Target, a T6SS immunity protein of the Tli4 family from an unclassified Neisseria: MVSEKSALAKIFKITGYRTIRQGKLNINGMSGTEKLIKWQGNKYMLIWERDGGNPRIMMKFGADRAEGTKRSETEILAIWDTVLPTLKPVE

Starting antibody Fv, with heavy (HC) and light (LC) chains each numbered sequentially: VH: QVQLQQSGPELVRPGVSVKISCKGSGYTSDLYNMHWVKQSHAKSLEWIGVFSVLTDHVNYNQKFKGRATMTVDKSSSTAYMELARLTSEDSAIYYCAREDLNLDKDYDDEYWGQGTSVTVSS VL: DIVLTQSPASLAVSLGQRATISCRASESVNIFGVDFMNWFQQKPGQPPKLLISAADILASGVPARFIGSGSGTDFSLNIHPVEEDDTAMYFCQQIKGGYATFGGGTKLEIK

The predicted pose of the binder on its target:
């Protein structure tokens, strides 16, 4: 099983992305930052990280395959926007 | 075993172009970045750019943008770097370097070609 | 461009002791908790060889006596214990945002 750090290190080395959305974002009392990116070929990575690094959530759609995802961008953003507010502080 | 074999030495006059090849072999993933790096006579390394095979996108060092062109022929597993309008300052050893992006592995693999000497004579 | 300043430019270390090489970046190389700092070894007549990626992840086949550390702008490579085969040039490299630069290099000699 690959560590989250190792996966992030590789994903951020893939070039040719544009930022769909980025900025500070408070989720359930946790201040943090989101970054949502798209590569050519319908490939997405969405991440939110609390200031200080814990917790972090990451979603990938087609980012490790040549053909990319069949989901639309609208659908991907809707999934993210539905899931992210359910994140609760751990410990 | 992964190996990168680069094309042979080039001796050229100023103002022409050179195109260096880098052929990969062995058990390799289709998820990789190909970098090109310049080293002038046992001095510092200078990054030229990176080709991401997943996206076919290239990031160039601004110093080389407009002069360097990096491509990959996926069917032959061969990367190319063409450098135009050569001057004596381009005389160096040029390396290709393959960066493994396989997400199923915890460790990074990176493989380097043997280098291609380019000499630009005035 | 992110400038990497390595120190020292050269050092000589007795066999079995510790070598420490520093790399300071002109700005943070961190993205979402990952520091995009690599370390390379280069022996004469050979291409560079990756030792460490993401500040502290050991590359395949690299002995555990090579230890990368640091975060943000300040990084180090420690080699302990040093062996005769460690005589080489060492380079740091950042690749934040998919654009790379190298440090100026450090020559390590084993006494």
């Amino acid at each position: 099983m690959v560590s989250e750090k190792s996966a992030l290190a590789k994903i951020f080395k893939i070039t040719g992305y544009r930022t769909i959305r980025q900025g500070k974002l408070n989720i359930n009392g946790m201040s943090g930052t989101e970054k949502l990116i798209k590569w050519q070929g319908n490939k997405y990575m969405l991440i939110w990280e609390r200031d200080g690094g814990n917790p972090r959530i990451m979603m990938k759609f087609g980012a490790d395959r040549a053909e990319g995802t069949k989901r639309s961008e609208t659908e991907i953003l809707a999934i993210w926007d539905t899931v992210l507010p359910t994140l609760k502080p751990v410990e | 075993q992964v190996q990168l074999q680069q094309s042979g030495p080039e001796l050229v006059r100023p103002g022409v172009s050179v195109k260096i090849s880098c052929k990969g072999s062995g058990y390799t993933s289709d998820l990789y970045n190909m970098h090109w790096v310049k080293q002038s006579h046992a001095k510092s390394l200078e990054w030229i750019g990176v080709f991401s095979v997943l996206t076919d996108h290239v990031n160039y060092n601004q110093k080389f943008k407009g002069r360097a062109t990096m491509t990959v022929d996926k069917s032959s597993s061969t990367a190319y770097m063409e450098l135009a309008r050569l001057t004596s300052e381009d005389s160096a050893i040029y390396y290709c370097a393959r960066e493994d992006l396989n997400l199923d592995k915890d460790y990074d693999d990176e493989y380097w070609g043997q280098g291609t000497s380019v000499t630009v004579s005035s | 461009d992110i400038v990497l300043t390595q120190s020292p430019a050269s050092l000589a270390v007795s066999l079995g002791q510790r070598a420490t090489i520093s790399c300071r970046a002109s700005e943070s190389v961190n993205i979402f908790g990952v520091d995009f700092m690599n370390w390379f070894q280069q022996k004469p007549g050979q291409p560079p060889k990756l030792l460490i990626s993401a500040a502290d992840i050991l590359a395949s086949g690299v002995p555990a006596r090579f230890i990368g550390s640091g975060s943000g702008t300040d990084f180090s490579l420690n080699i302990h214990p040093v062996e005769e085969d460690d005589t080489a040039m060492y380079f740091c490299q950042q690749i934040k945002g998919g654009y790379a630069t190298f440090g100026g290099g450090t020559k390590l000699e084993i006494k």

All structures and binding effects here are computed predictions, not experimental measurements.

## HC Asp108

What does glutamate do in place of HC Asp108, which forms a salt bridge with target Lys13?

Result: Predicted affinity increases, and this mutant becomes the parent sequence for subsequent replacements. Glutamate keeps the bridge and also meets target Lys10, probably through its extra reach. Elsewhere, the HC Lys105 backbone gains a hydrogen bond to target Ser6, and LC Phe32 reaches target Glu34.

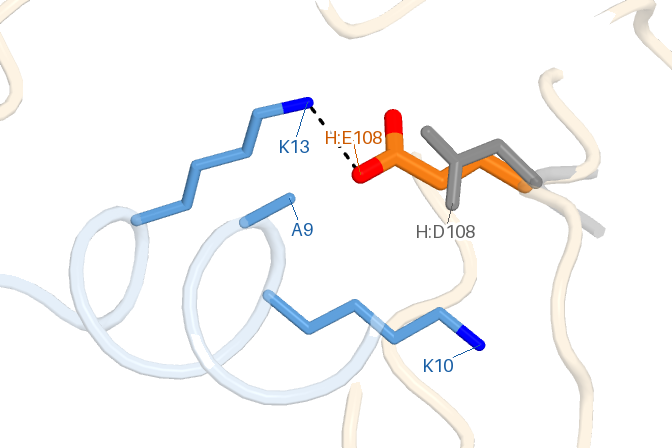
Glutamate (orange) in place of HC Asp108 (gray), with target Ala9, Lys10 and Lys13 (blue). Here and below, any dashes link polar atoms that lie close in one sampled model; the description keeps to bonds found in a majority of the models.

## Isoleucine at HC 55

HC Thr55 hydrogen-bonds to the backbone of target Thr15 and rests against target Trp39. What happens with isoleucine in its place?

Result: The predicted loss is large, with no reliable bound arrangement, so the parent sequence stays. Isoleucine is branched like threonine but lacks the hydroxyl, which suggests the hydrogen bond matters.

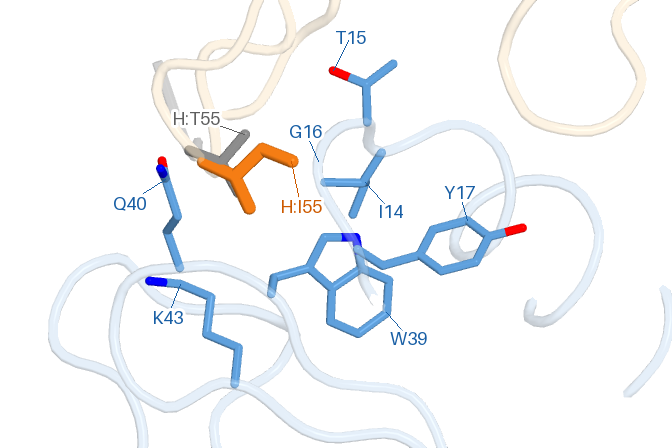
Isoleucine in place of HC Thr55, overlaid on the parent pose near target Thr15 and Trp39.

## HC Ser52

How does aspartate fare in place of HC Ser52, which lies against target Thr15 and hydrogen-bonds to its backbone and side chain?

Result: Predicted affinity decreases sharply, and serine is kept. The model cannot place the mutant with confidence. Aspartate normally cannot donate a side-chain hydrogen bond, and its charge may be costly to bury here.

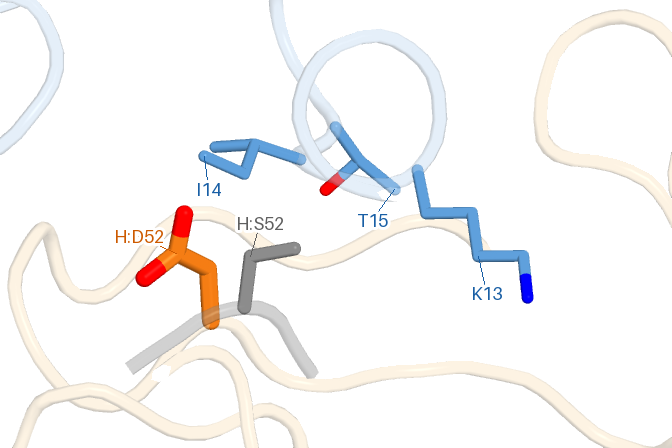
Aspartate in place of HC Ser52, overlaid on the parent pose near target Lys13, Ile14 and Thr15.

## HC Asn33

HC Asn33 hydrogen-bonds to the backbone of target Lys13. What follows from aspartate in its place?

Result: The replacement is predicted to weaken binding and is dropped. The antibody sits differently, with the aspartate against target Thr15 and the bond gone. The target backbone probably needs the donor that asparagine supplies.

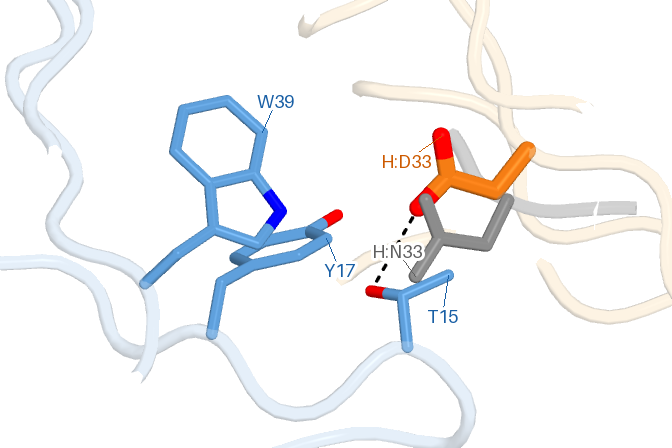
Aspartate in place of HC Asn33, with the parent overlaid on the new pose near target Thr15, Tyr17 and Trp39.

## HC Asp30, Leu101 and Tyr107

What about glutamine in place of HC Asp30, phenylalanine in place of HC Leu101 and valine in place of HC Tyr107 together? The aspartate has no steady contact, the leucine touches target Lys10 and Lys13, and the tyrosine's backbone hydrogen-bonds to that same Lys10.

Result: By the model, this mutant is much less likely to bind, and it is set aside. No dependable complex emerges. Phenylalanine might crowd the lysines, but no single replacement can be blamed.

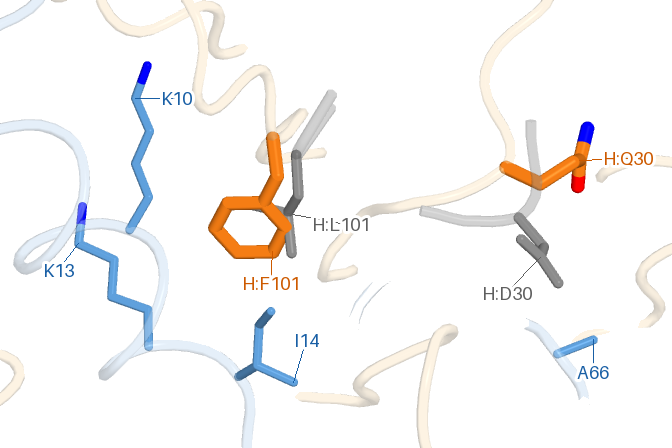
Phenylalanine in place of HC Leu101 and glutamine in place of HC Asp30, with target Lys10, Lys13, Ile14 and Ala66.

## Valine at HC 103

HC Leu103 leans on Lys10 and Ile11 in a target helix. What does valine do in its place?

Result: Predicted affinity decreases, so leucine stays. Valine touches target Ala7 and Ile11 but misses Lys10, perhaps because it is shorter. LC Ile57 gains target Ser6, while HC Leu54 loses target Ile14 and HC Glu108 loses target Lys10.

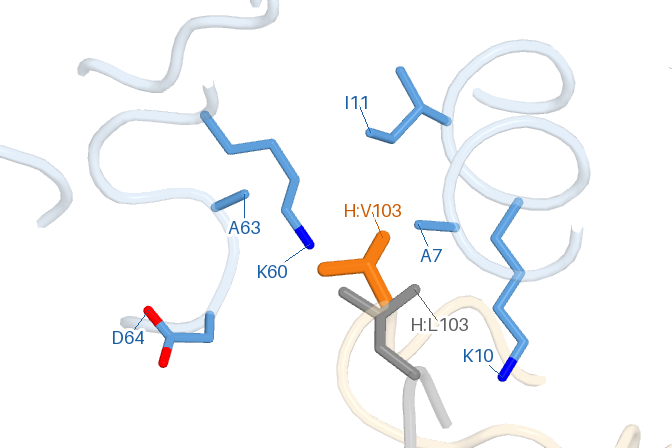
Valine in place of HC Leu103, with target Ala7, Lys10 and Ile11.

## HC His57

What comes of glutamine in place of HC His57, which lies along target loop residues Thr15 and Gly16 and hydrogen-bonds to both?

Result: It is predicted to weaken binding greatly and is not kept. The mutant's placement is uncertain. Glutamine can form hydrogen bonds, but its flexible chain probably cannot reproduce the flat ring's fit.

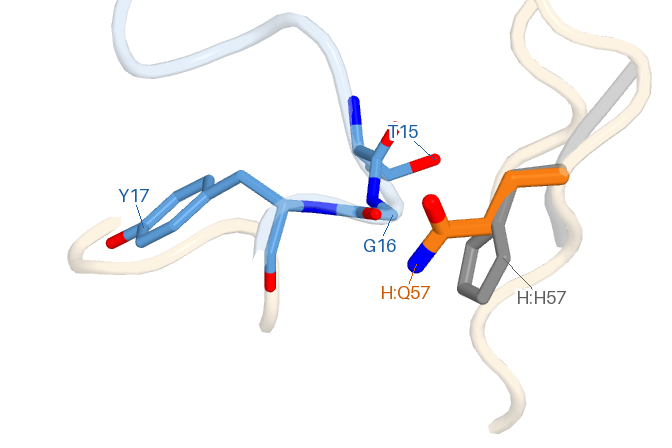
Glutamine in place of HC His57, overlaid on the parent pose near target Thr15, Gly16 and Tyr17.

## Leucine at HC 55

How does leucine fare in place of HC Thr55, the partner of the target's Thr15 backbone and Trp39?

Result: Predicted affinity decreases steeply, and threonine remains. No convincing pose is found. Added hydrophobic bulk apparently cannot make up for the hydroxyl, even beside a tryptophan.

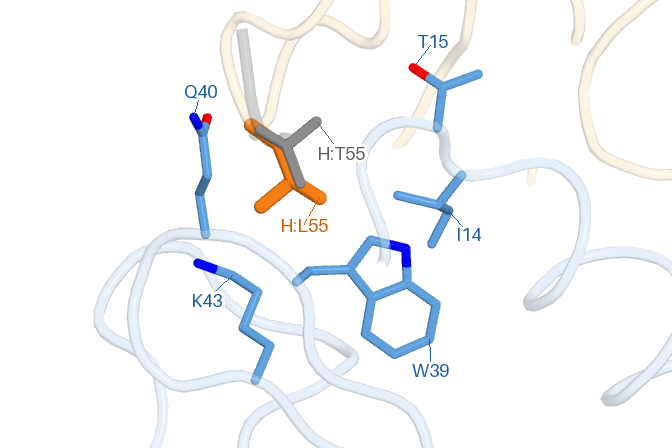
Leucine in place of HC Thr55, overlaid on the parent pose near target Thr15, Trp39 and Gln40.

## HC Asp104

HC Asp104 only grazes target Val2. What happens with methionine in its place?

Result: There is a predicted loss, and the parent sequence stands. Methionine also just brushes target Val2, so the contacts do not explain the difference.

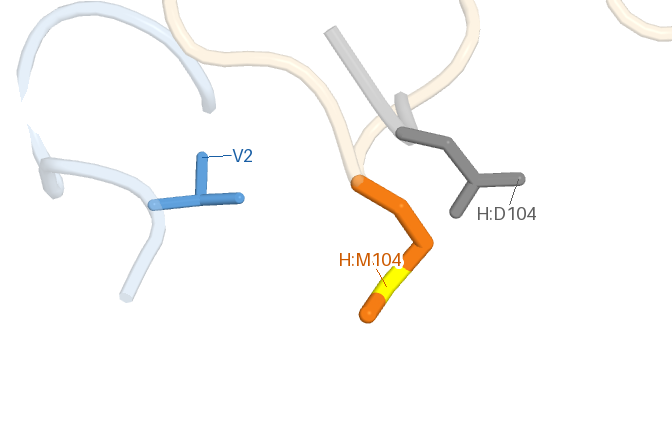
Methionine in place of HC Asp104, with target Val2.

## Proline at HC 103

What is the effect of proline in place of HC Leu103, which contacts target Lys10 and Ile11?

Result: The model finds this mutant far less likely to bind, and it is discarded. It has no trustworthy pose. Proline shortens the side chain and restricts the backbone, possibly distorting CDR-H3 where it follows the target helix.

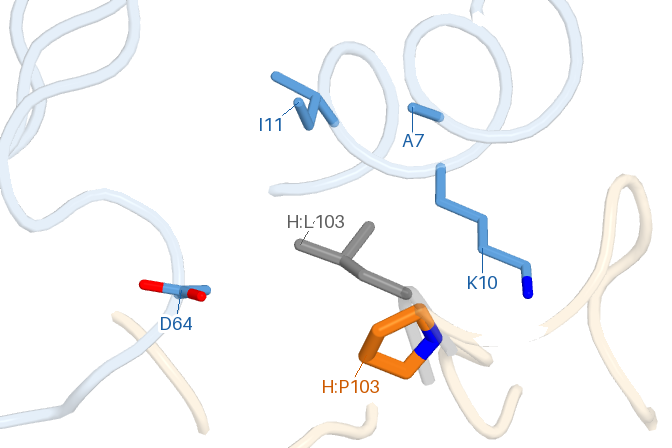
Proline in place of HC Leu103, overlaid on the parent pose near target Ala7, Lys10 and Ile11.

## LC Gly98

LC Gly98 makes marginal contact with target Thr15. What does alanine do in its place?

Result: Predicted affinity is essentially unchanged, and glycine is retained. Alanine rests against target Lys13 and Thr15, so a methyl group seems to fit without adding much.

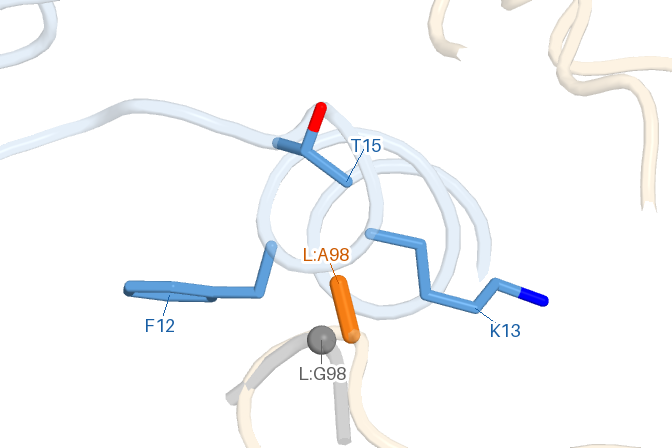
Alanine in place of LC Gly98, with target Phe12, Lys13 and Thr15.

## LC Phe32

LC Phe32 covers target Thr33, Glu34, Lys35, Ile47 and Glu49, and its backbone hydrogen-bonds to target Arg56. What about isoleucine in its place?

Result: A large predicted loss leaves the parent sequence as it is. The model settles on no reliable complex. A smaller, branched side chain probably cannot span the surface that the ring covers.

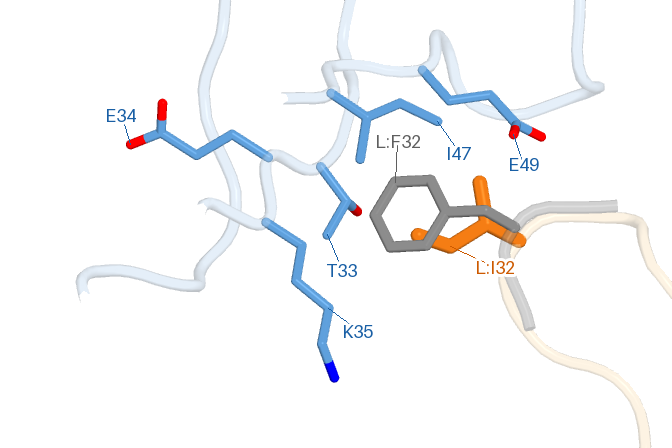
Isoleucine in place of LC Phe32, overlaid on the parent pose near target Thr33, Lys35 and Ile47.

## Asparagine at HC 55

What follows from asparagine in place of HC Thr55, which bonds to the target's Thr15 backbone and touches its Trp39?

Result: Binding is predicted to weaken severely, and threonine stays. The bound arrangement is unresolved. Taken with isoleucine and leucine, this suggests the site needs a compact side chain with a well-placed hydroxyl, beyond simple polarity.

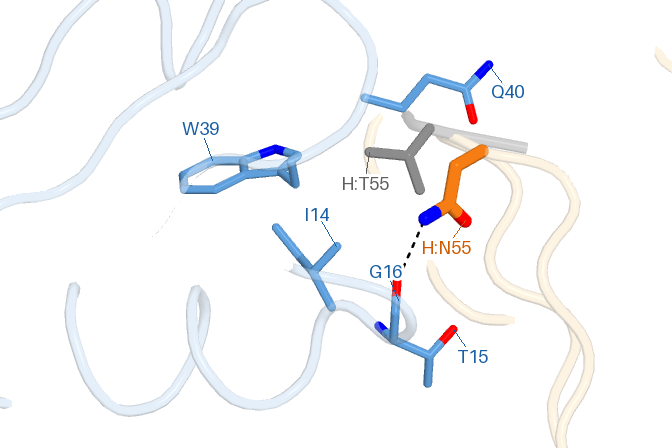
Asparagine in place of HC Thr55, with target Thr15, Gly16 and Trp39.

## LC Gly33

How does serine fare in place of LC Gly33, which skims target Glu49 and Arg56?

Result: A predicted gain makes this mutant the parent sequence. Serine hydrogen-bonds to target Glu49, which plausibly outweighs the contact that LC Phe32 loses with target Glu34.

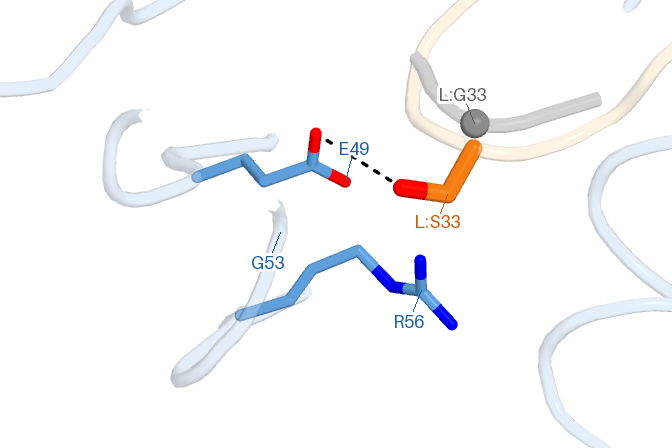
Serine in place of LC Gly33, with target Glu49, Gly53 and Arg56.

## HC Tyr27, HC Asp104 and LC Phe36

What about phenylalanine in place of HC Tyr27, isoleucine in place of HC Asp104 and glutamate in place of LC Phe36 together? The tyrosine has no steady contact, the aspartate grazes target Val2, and LC Phe36 sits against target Ala9, Phe12 and Lys13.

Result: The combination is predicted to strengthen binding, and all three replacements are kept. LC Glu36 touches target Lys13 and forms a salt bridge with it, while neither new HC residue makes steady contact. The pose shifts: HC Leu54 leaves target Lys43 for Trp39 and Met45, bonding to the tryptophan through its own backbone, and HC His57 loses backbone-mediated bonds with target Thr15 and Gly16. The charge pair may help, but no mutant isolates it.

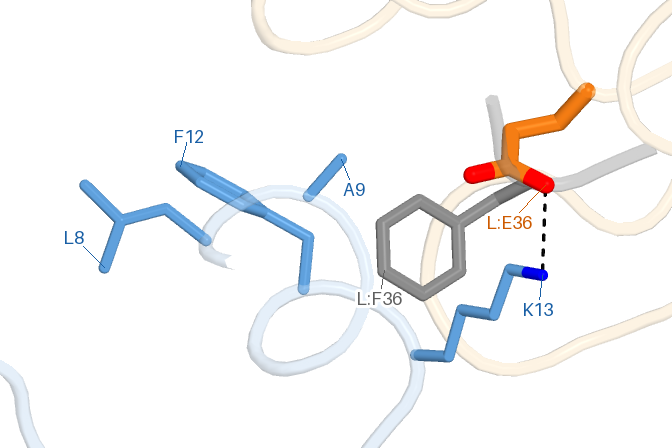
Glutamate in place of LC Phe36, with target Leu8, Ala9, Phe12 and Lys13.

## Which design is best overall?

The best predicted design: VH: QVQLQQSGPELVRPGVSVKISCKGSGFTSDLYNMHWVKQSHAKSLEWIGVFSVLTDHVNYNQKFKGRATMTVDKSSSTAYMELARLTSEDSAIYYCAREDLNLIKDYEDEYWGQGTSVTVSS VL: DIVLTQSPASLAVSLGQRATISCRASESVNIFSVDEMNWFQQKPGQPPKLLISAADILASGVPARFIGSGSGTDFSLNIHPVEEDDTAMYFCQQIKGGYATFGGGTKLEIK

It carries Phe27, Ile104 and Glu108 on HC, and Ser33 and Glu36 on LC. Its predicted gain over the start is large, and its interface is modelled with moderate confidence.

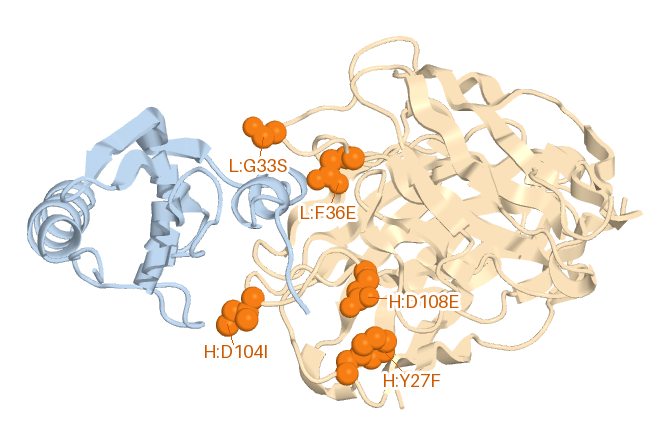
The whole final complex, with the target pale blue, the antibody pale orange and side chains that differ from the start as orange spheres.

## What does this target want from a binder?

Along the target helix, the predictions favor acidic partners for Lys13, supplied by HC Glu99 and LC Glu36, and a donor for its backbone, HC Asn33. Hydrophobic HC Leu101 and Leu103 lie against the helix while the CDR-H3 backbone bonds to target Lys10. An aromatic ring is favored at LC 32, which ends up against target Leu8, Ala9 and Phe12, and LC Asp56 pairs with target Lys5.

Around target Thr15, Gly16 and Trp39, the predictions favor small hydroxyl side chains at HC 52 and 55 and histidine at HC 57, with HC Leu54 adding hydrophobic contact. HC Glu108 and LC Ser33 each bring a predicted gain, though their contacts do not clearly persist in the final pose.

By the model, the replacements to avoid are aspartate at HC 33 or 52, larger side chains at HC 55, glutamine at HC 57, valine or proline at HC 103, methionine at HC 104 and isoleucine at LC 32.